Edits to a minibinder against a Brevibacillus porteri DUF5050 protein

The starting design is a 65-residue minibinder with a helix and three strands, modelled against a DUF5050 domain-containing protein from Brevibacillus porteri.

Target sequence, possibly one domain of the protein: MFYTNKSGQLYKMKRNGTQKKVVSKDKELTLIGLSDDFIYYTKWVNDKGVVDVYKIGLKDGKTALVKKGLPPAENPIIVAGKHLYYISEIKDAHTVGRMNMTDGKTTPLYPLGSISSQAINIGGDFIFFYDYQASDRDKKELFKVKMGENKVEKVTPKAK

Starting design: SEIMEKAEEVKEEIAENFPLDELNSVLVTVVDRKGNRWAVVLVPFTDEDGEVRTRLRVSILRRLN

The binder's first strand pairs with the target's N-terminal strand, with backbone hydrogen bonds from Asn24 and Ser25 to target Thr4 and from Leu27 to target Phe2. The helix and following loop cover target Met1, Tyr3, Met13 and Arg15, while the third strand reaches target Val79 to Gly81. All structures and outcomes here come from prediction, and none is a laboratory measurement.

Design 1. Val43Arg + Arg62His makes predicted binding stronger. Arg43, in the second strand, reaches target Thr30, where valine had no lasting contact. In the third strand, Arg62's salt bridge to target Asp36 gives way to a histidine resting against target Ile122. Neither edit can be credited alone, and both enter the working design.

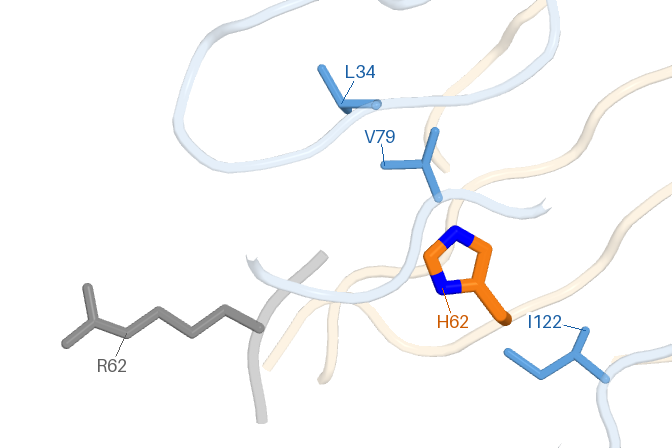
Arg62His near target Leu34, Val79 and Ile122, with the old binder overlaid on the new pose, the old side chain gray, the new one orange and target residues blue. The close-ups each come from a single predicted structure, whose polar contacts are dashed; the discussion ignores those that don't recur across predictions.

Design 2. Ser59Thr is predicted to be harmless. In the working design, this third-strand serine hydrogen-bonds to target Asn75, whereas threonine finds no regular partner. The bond therefore seems dispensable. Serine stays.

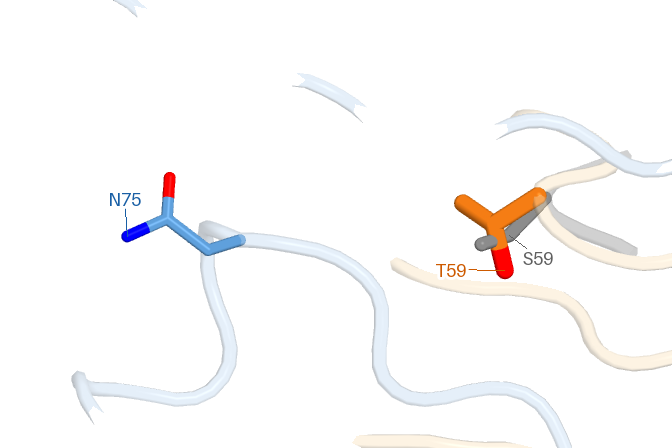
Ser59Thr beside target Asn75.

Design 3. With Phe18Leu + Ser25Met, computed binding goes down. Leucine in the loop keeps target Met1 but loses Met13 and Gly17. Met25 preserves the strand pairing but lacks the hydroxyl that bonded to target Thr4 and the Leu31 backbone. Binder Asn24 also loses its bonds to target Leu29 and Thr30. Either edit could be responsible, and both are dropped.

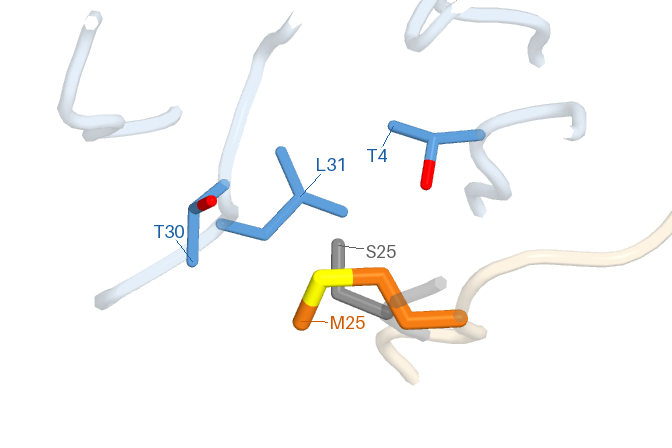
Ser25Met with target Thr4, Thr30 and Leu31.

Design 4. Phe18Trp is expected to give a weaker binder. The larger ring still meets target Met1 and Met13, but exchanges Gly17 for Tyr3, and binder Val10 loses touch with target Arg15. The site may suit phenylalanine's size, although the contacts alone do not establish this. Phe18 is retained.

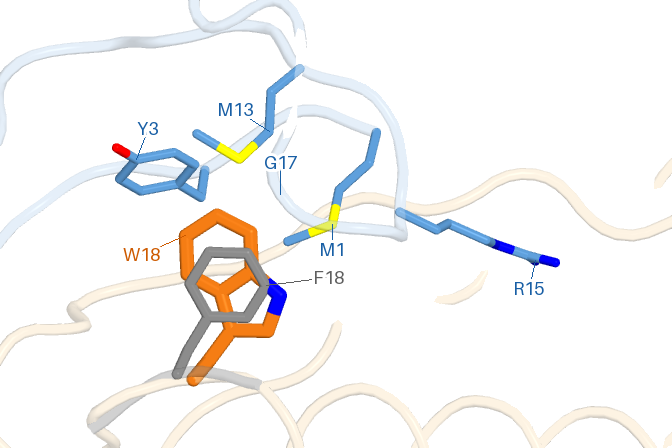
Phe18Trp among target Met1, Tyr3, Met13, Arg15 and Gly17.

Design 5. Val10Trp scores below the working design and is discarded. This helix position adds target Met1 to its contact with Arg15, but binder Ile14 loses Met1 and binder Val28 loses Arg15. The bulky ring plausibly displaces neighbors that already covered these residues.

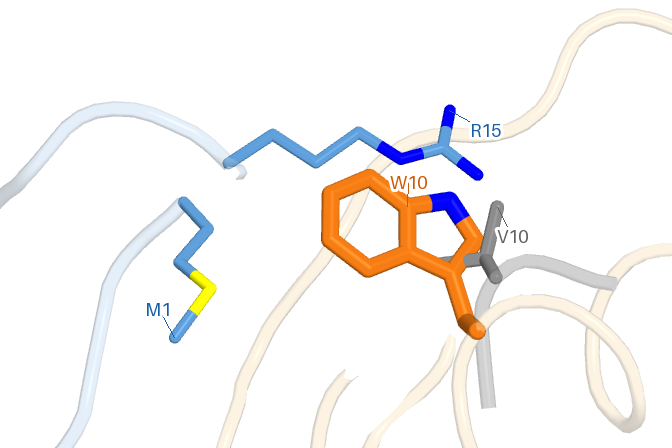
Val10Trp next to target Met1 and Arg15.

Design 6. Leu61Met leaves predicted binding essentially unchanged. Both hydrophobic side chains only graze target Ile122 from the third strand, so there is probably little to gain or lose. Leucine remains.

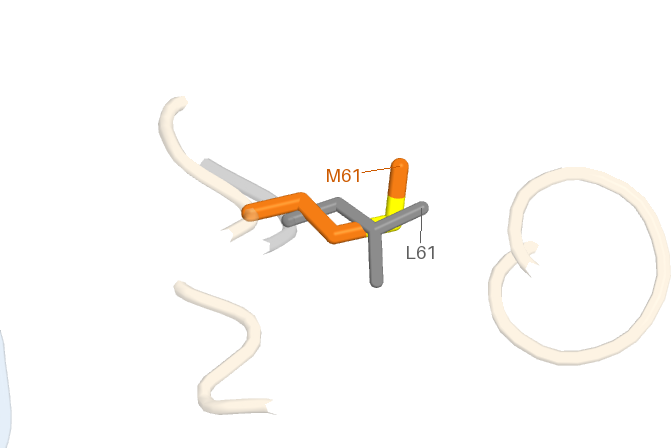
Leu61Met, with no target residue close enough to draw.

Design 7. Arg57Gln scores about level with the working design. The third-strand arginine forms a salt bridge with target Glu74, whereas glutamine bonds to the backbone of target Ile77 and lies against Ile78. One set of interactions may offset the other. The edit is not adopted.

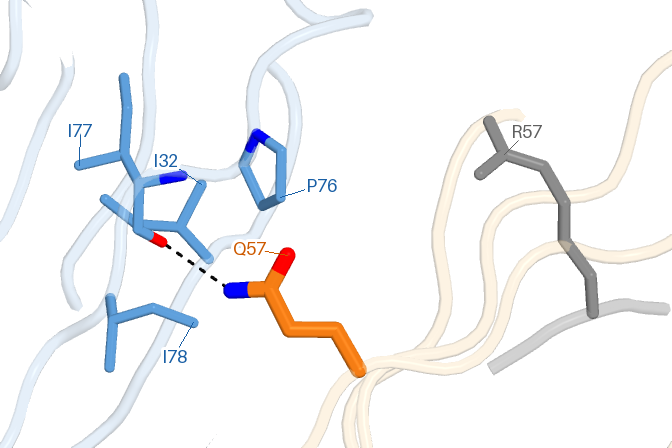
Arg57Gln near target Ile32, Pro76, Ile77 and Ile78, with the old binder overlaid on the new pose.

Design 8. Ser59Val is predicted to be helpful and joins the working design. Valine gives up the hydrogen bond to target Asn75 and only brushes that residue, so the contacts do not explain the gain. Valine suits strands, but so does threonine, which made no difference. Its fully nonpolar character may be what matters.

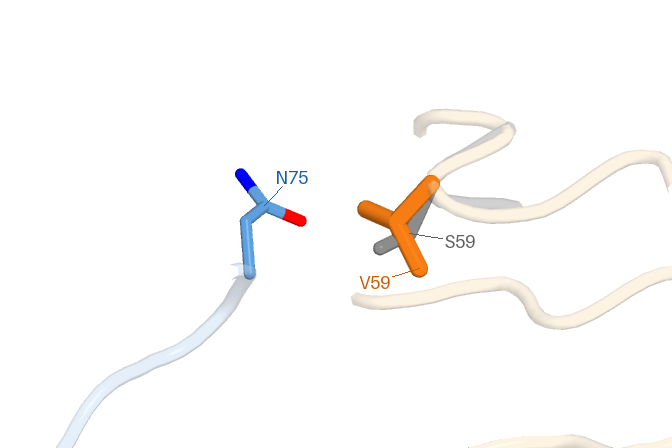
Ser59Val beside target Asn75.

Design 9. For Asn17Glu + Val59Pro, predicted binding is much weaker. Glu17, at the helix end, loses asparagine's hydrogen bond to the backbone of target Arg15. Pro59 no longer reaches target Asn75, and binder His62 leaves target Ile122. Proline lacks a backbone NH and may distort the third strand, though its effect is not isolated. Neither edit is kept.

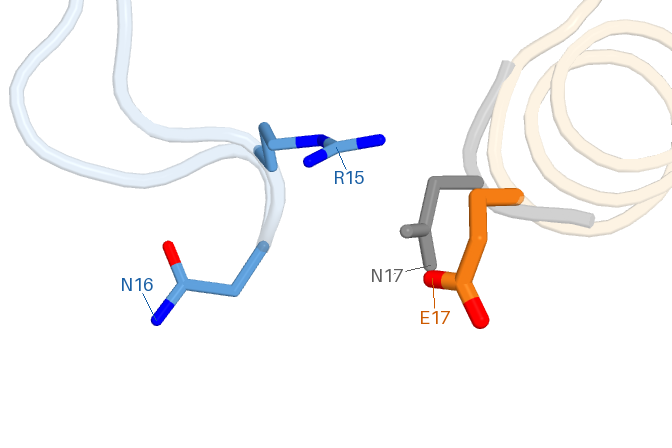
Asn17Glu near target Arg15 and Asn16.

Design 10. Glu22Lys + Leu23Ile + Ile60Leu is predicted to be harmful. Lys22 keeps the loop's backbone bond to target Lys6, but Ile23 loses its own and only skims target Tyr3. Leu60 loses light contacts with target Ile32 and Ile78, while binder His62 and Leu64 also disengage. With the loop and third strand both disturbed, the cause is unresolved. The set is dropped.

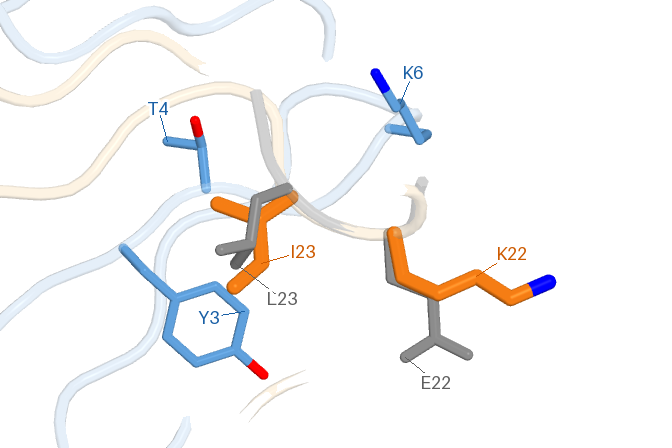
Leu23Ile and Glu22Lys with target Tyr3, Thr4 and Lys6.

Design 11. Computed binding goes down sharply with Ser25Tyr + Leu64Phe, and the pair is discarded. The binder can no longer be placed reliably, so new contacts cannot be described. Ser25 had fitted against target Thr4, Thr30 and Leu31, and Leu64 against target Leu34. A tyrosine ring could well crowd the serine's site, but Phe64 may contribute.

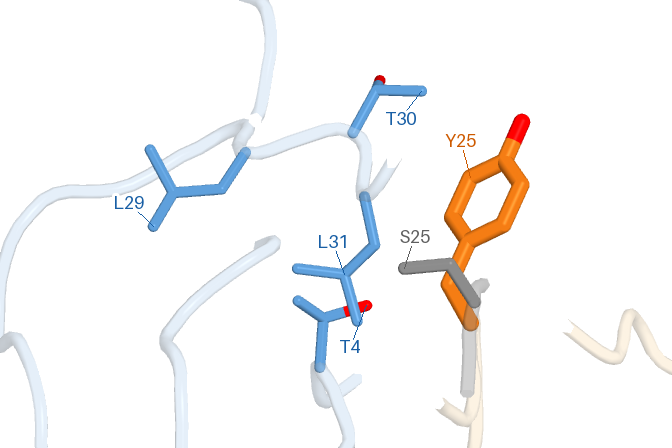
Ser25Tyr with target Thr4, Leu29, Thr30 and Leu31.

Design 12. Asn17Gln is predicted to be neutral. The longer amide preserves the bond to the backbone of target Arg15, which may explain the tolerance. Binder Phe18 gains target Tyr3 as binder Val26 loses target Met1. The working design keeps asparagine.

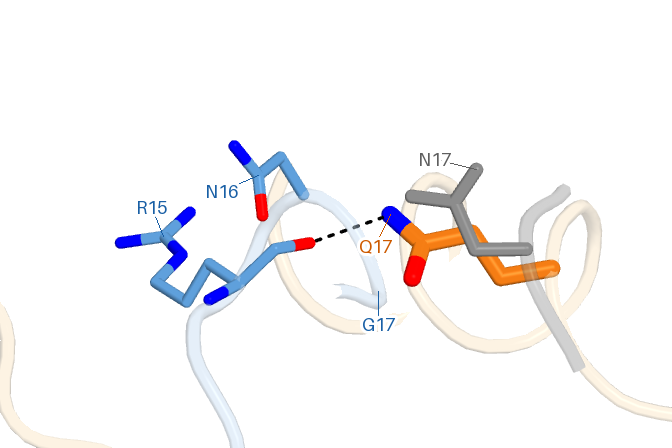
Asn17Gln near target Arg15, Asn16 and Gly17.

Design 13. Computed binding holds steady with Arg55Lys. The positive charge is conserved, and neither side chain engages the target consistently from this third-strand position. The working design is unchanged.

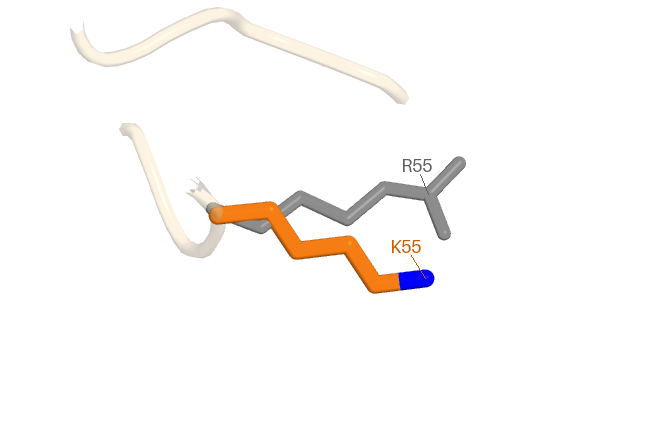
Arg55Lys, with no target residue close enough to draw.

Design 14. Asn24Leu + Val26Ile is expected to give a much weaker binder. Leu24 keeps the backbone pairing and touches target Thr4, Asn5, Lys6 and Glu28, but cannot reproduce asparagine's side-chain bonds to Thr4, Thr30 and the Leu29 backbone. Ile26 adds target Tyr3 to Met1. The added contact apparently fails to replace the polar network, although Ile26 may carry its own cost. Both are dropped.

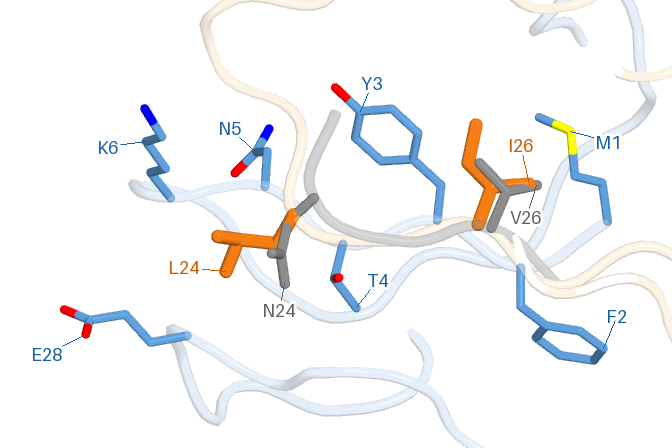
Asn24Leu and Val26Ile along target Met1 to Lys6, with Glu28.

Design 15. Asn17Asp + Ser25Lys scores far below the working design and is set aside. No dependable bound arrangement emerges. Aspartate cannot donate a hydrogen bond to the target Arg15 backbone as an amide can, and lysine puts a long, charged chain where serine bonded to target Thr4 and Leu31. Either could be damaging.

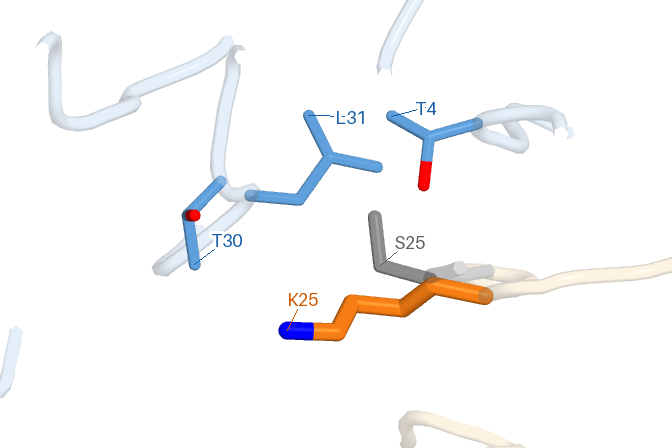
Ser25Lys with target Thr4, Thr30 and Leu31.

Design 16. Pro19Asp has no clear effect on predicted binding. Neither residue makes lasting contact with the target from this loop position, which probably explains why the new charge is tolerated. Proline stays.

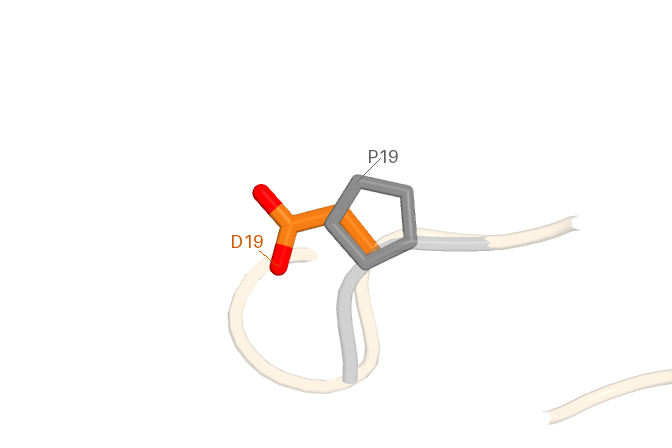
Pro19Asp, with no target residue close enough to draw.

Design 17. Asn24Leu + His62Ala is predicted to be very harmful and is not carried forward. Leu24 again keeps the backbone pairing with target Thr4 while losing the side-chain bonds. His62 had rested against target Ala80, Ile122 and Met147, whereas alanine only grazes Val79 and Ile122. Asn24Leu recurs from design 14, which makes it a likely cause, though it is never tested alone.

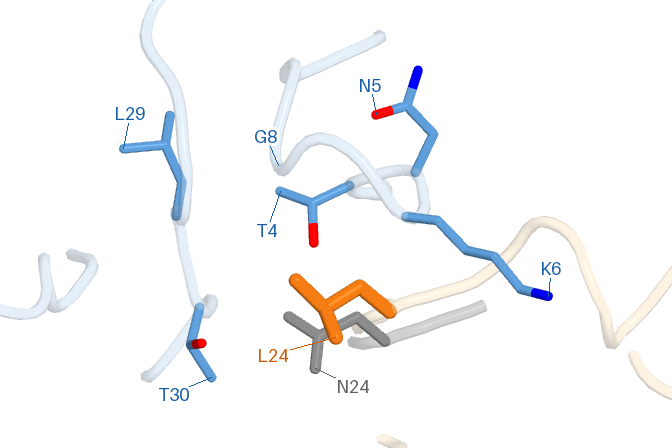
Asn24Leu among target Thr4, Asn5, Lys6, Gly8, Leu29 and Thr30.

Design 18. With Asn17Gln + Pro19Asp + Arg55Lys, computed binding goes up, and all three enter the working design. Gln17 bonds to the backbone of target Gly17 as well as Arg15, while Asp19 and Lys55 have no regular target partners. The contacts of binder Phe18 and Val26 shift as in design 12. Each edit was neutral alone, so small effects may be adding up. The extra bond is only a possible explanation.

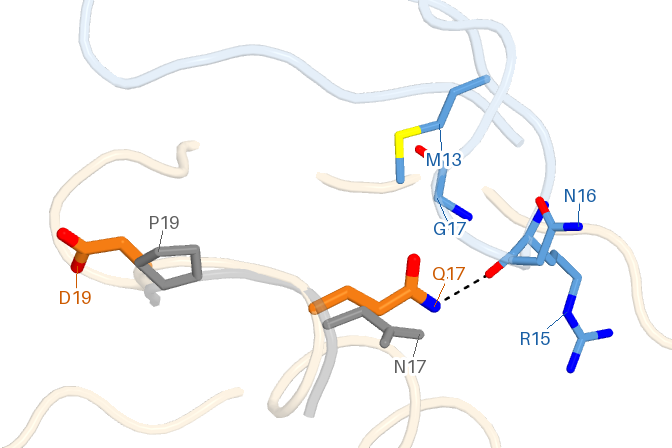
Asn17Gln and Pro19Asp near target Met13, Arg15, Asn16 and Gly17.

Design 19. Phe18Asp + Leu27Asp + Val41Thr makes predicted binding far weaker, and the complex cannot be modelled with confidence. Phe18 had covered target Met1, Tyr3 and Met13, and Leu27 had nestled among target Leu31, Gly33, Leu34 and Ile39. Val41 lightly touched target Leu31 to Gly33. Charges on these largely nonpolar patches are probably costly, though the edits cannot be separated. None is kept.

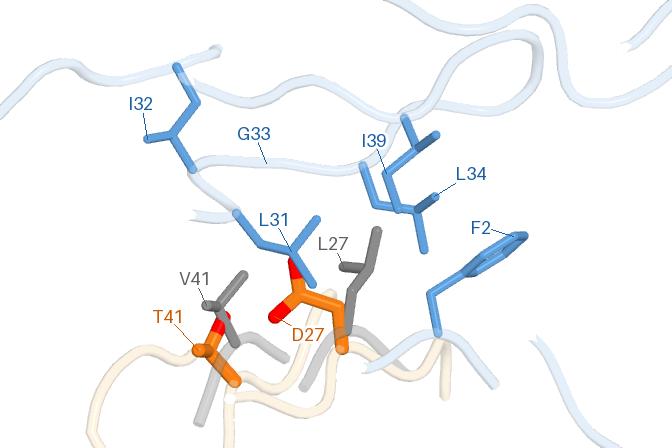
Leu27Asp and Val41Thr with target Phe2, Leu31, Ile32, Gly33, Leu34 and Ile39.

The best design overall is design 18, which carries Asn17Gln + Pro19Asp + Val43Arg + Arg55Lys + Ser59Val + Arg62His. It is expected to be a much stronger binder than the start, and its interface is predicted with confidence.

Final design: SEIMEKAEEVKEEIAEQFDLDELNSVLVTVVDRKGNRWAVVLRPFTDEDGEVRTKLRVVILHRLN

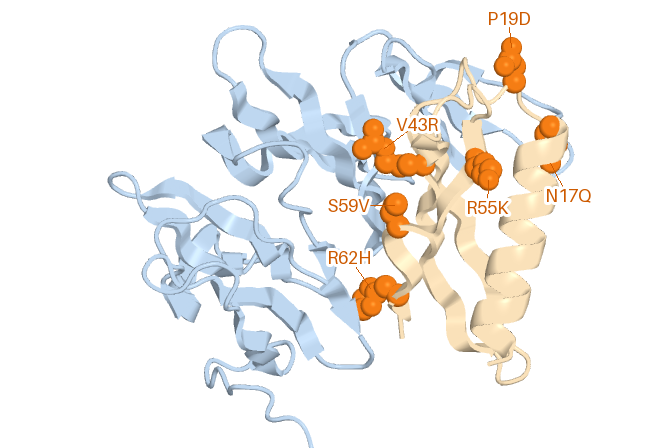
The final complex, with the target pale blue, the binder pale orange and side chains that differ from the start shown as orange spheres.

The predictions favor a binder that pairs its first strand with target Phe2 to Thr4 and reinforces that pairing with small polar side chains. Binder Asn24 and Ser25 do this through hydrogen bonds to target Thr4, Leu29, Thr30 and Leu31. Every design replacing either one fares worse, although each also carries another edit.

Around that strand, the predictions favor well-fitted hydrophobic side chains: binder Phe18 over target Met1, Tyr3 and Met13, Ile14 and Val28 beside target Met1, and Leu27 against target Leu31, Leu34 and Ile39. An amide at binder position 17 suits the target backbone near Arg15. Arg43 and His62 are favored as a pair, reaching target Thr30 and Ile122, respectively, and valine is preferred at position 59. Binder positions 19, 55, 57 and 61 tolerate the substitutions tried.

The predictions argue directly against tryptophan at binder positions 10 and 18. On the less certain evidence of combined edits, they also disfavor leucine at 24, large side chains at 25, acidic residues at 17, 18 or 27, and proline at 59.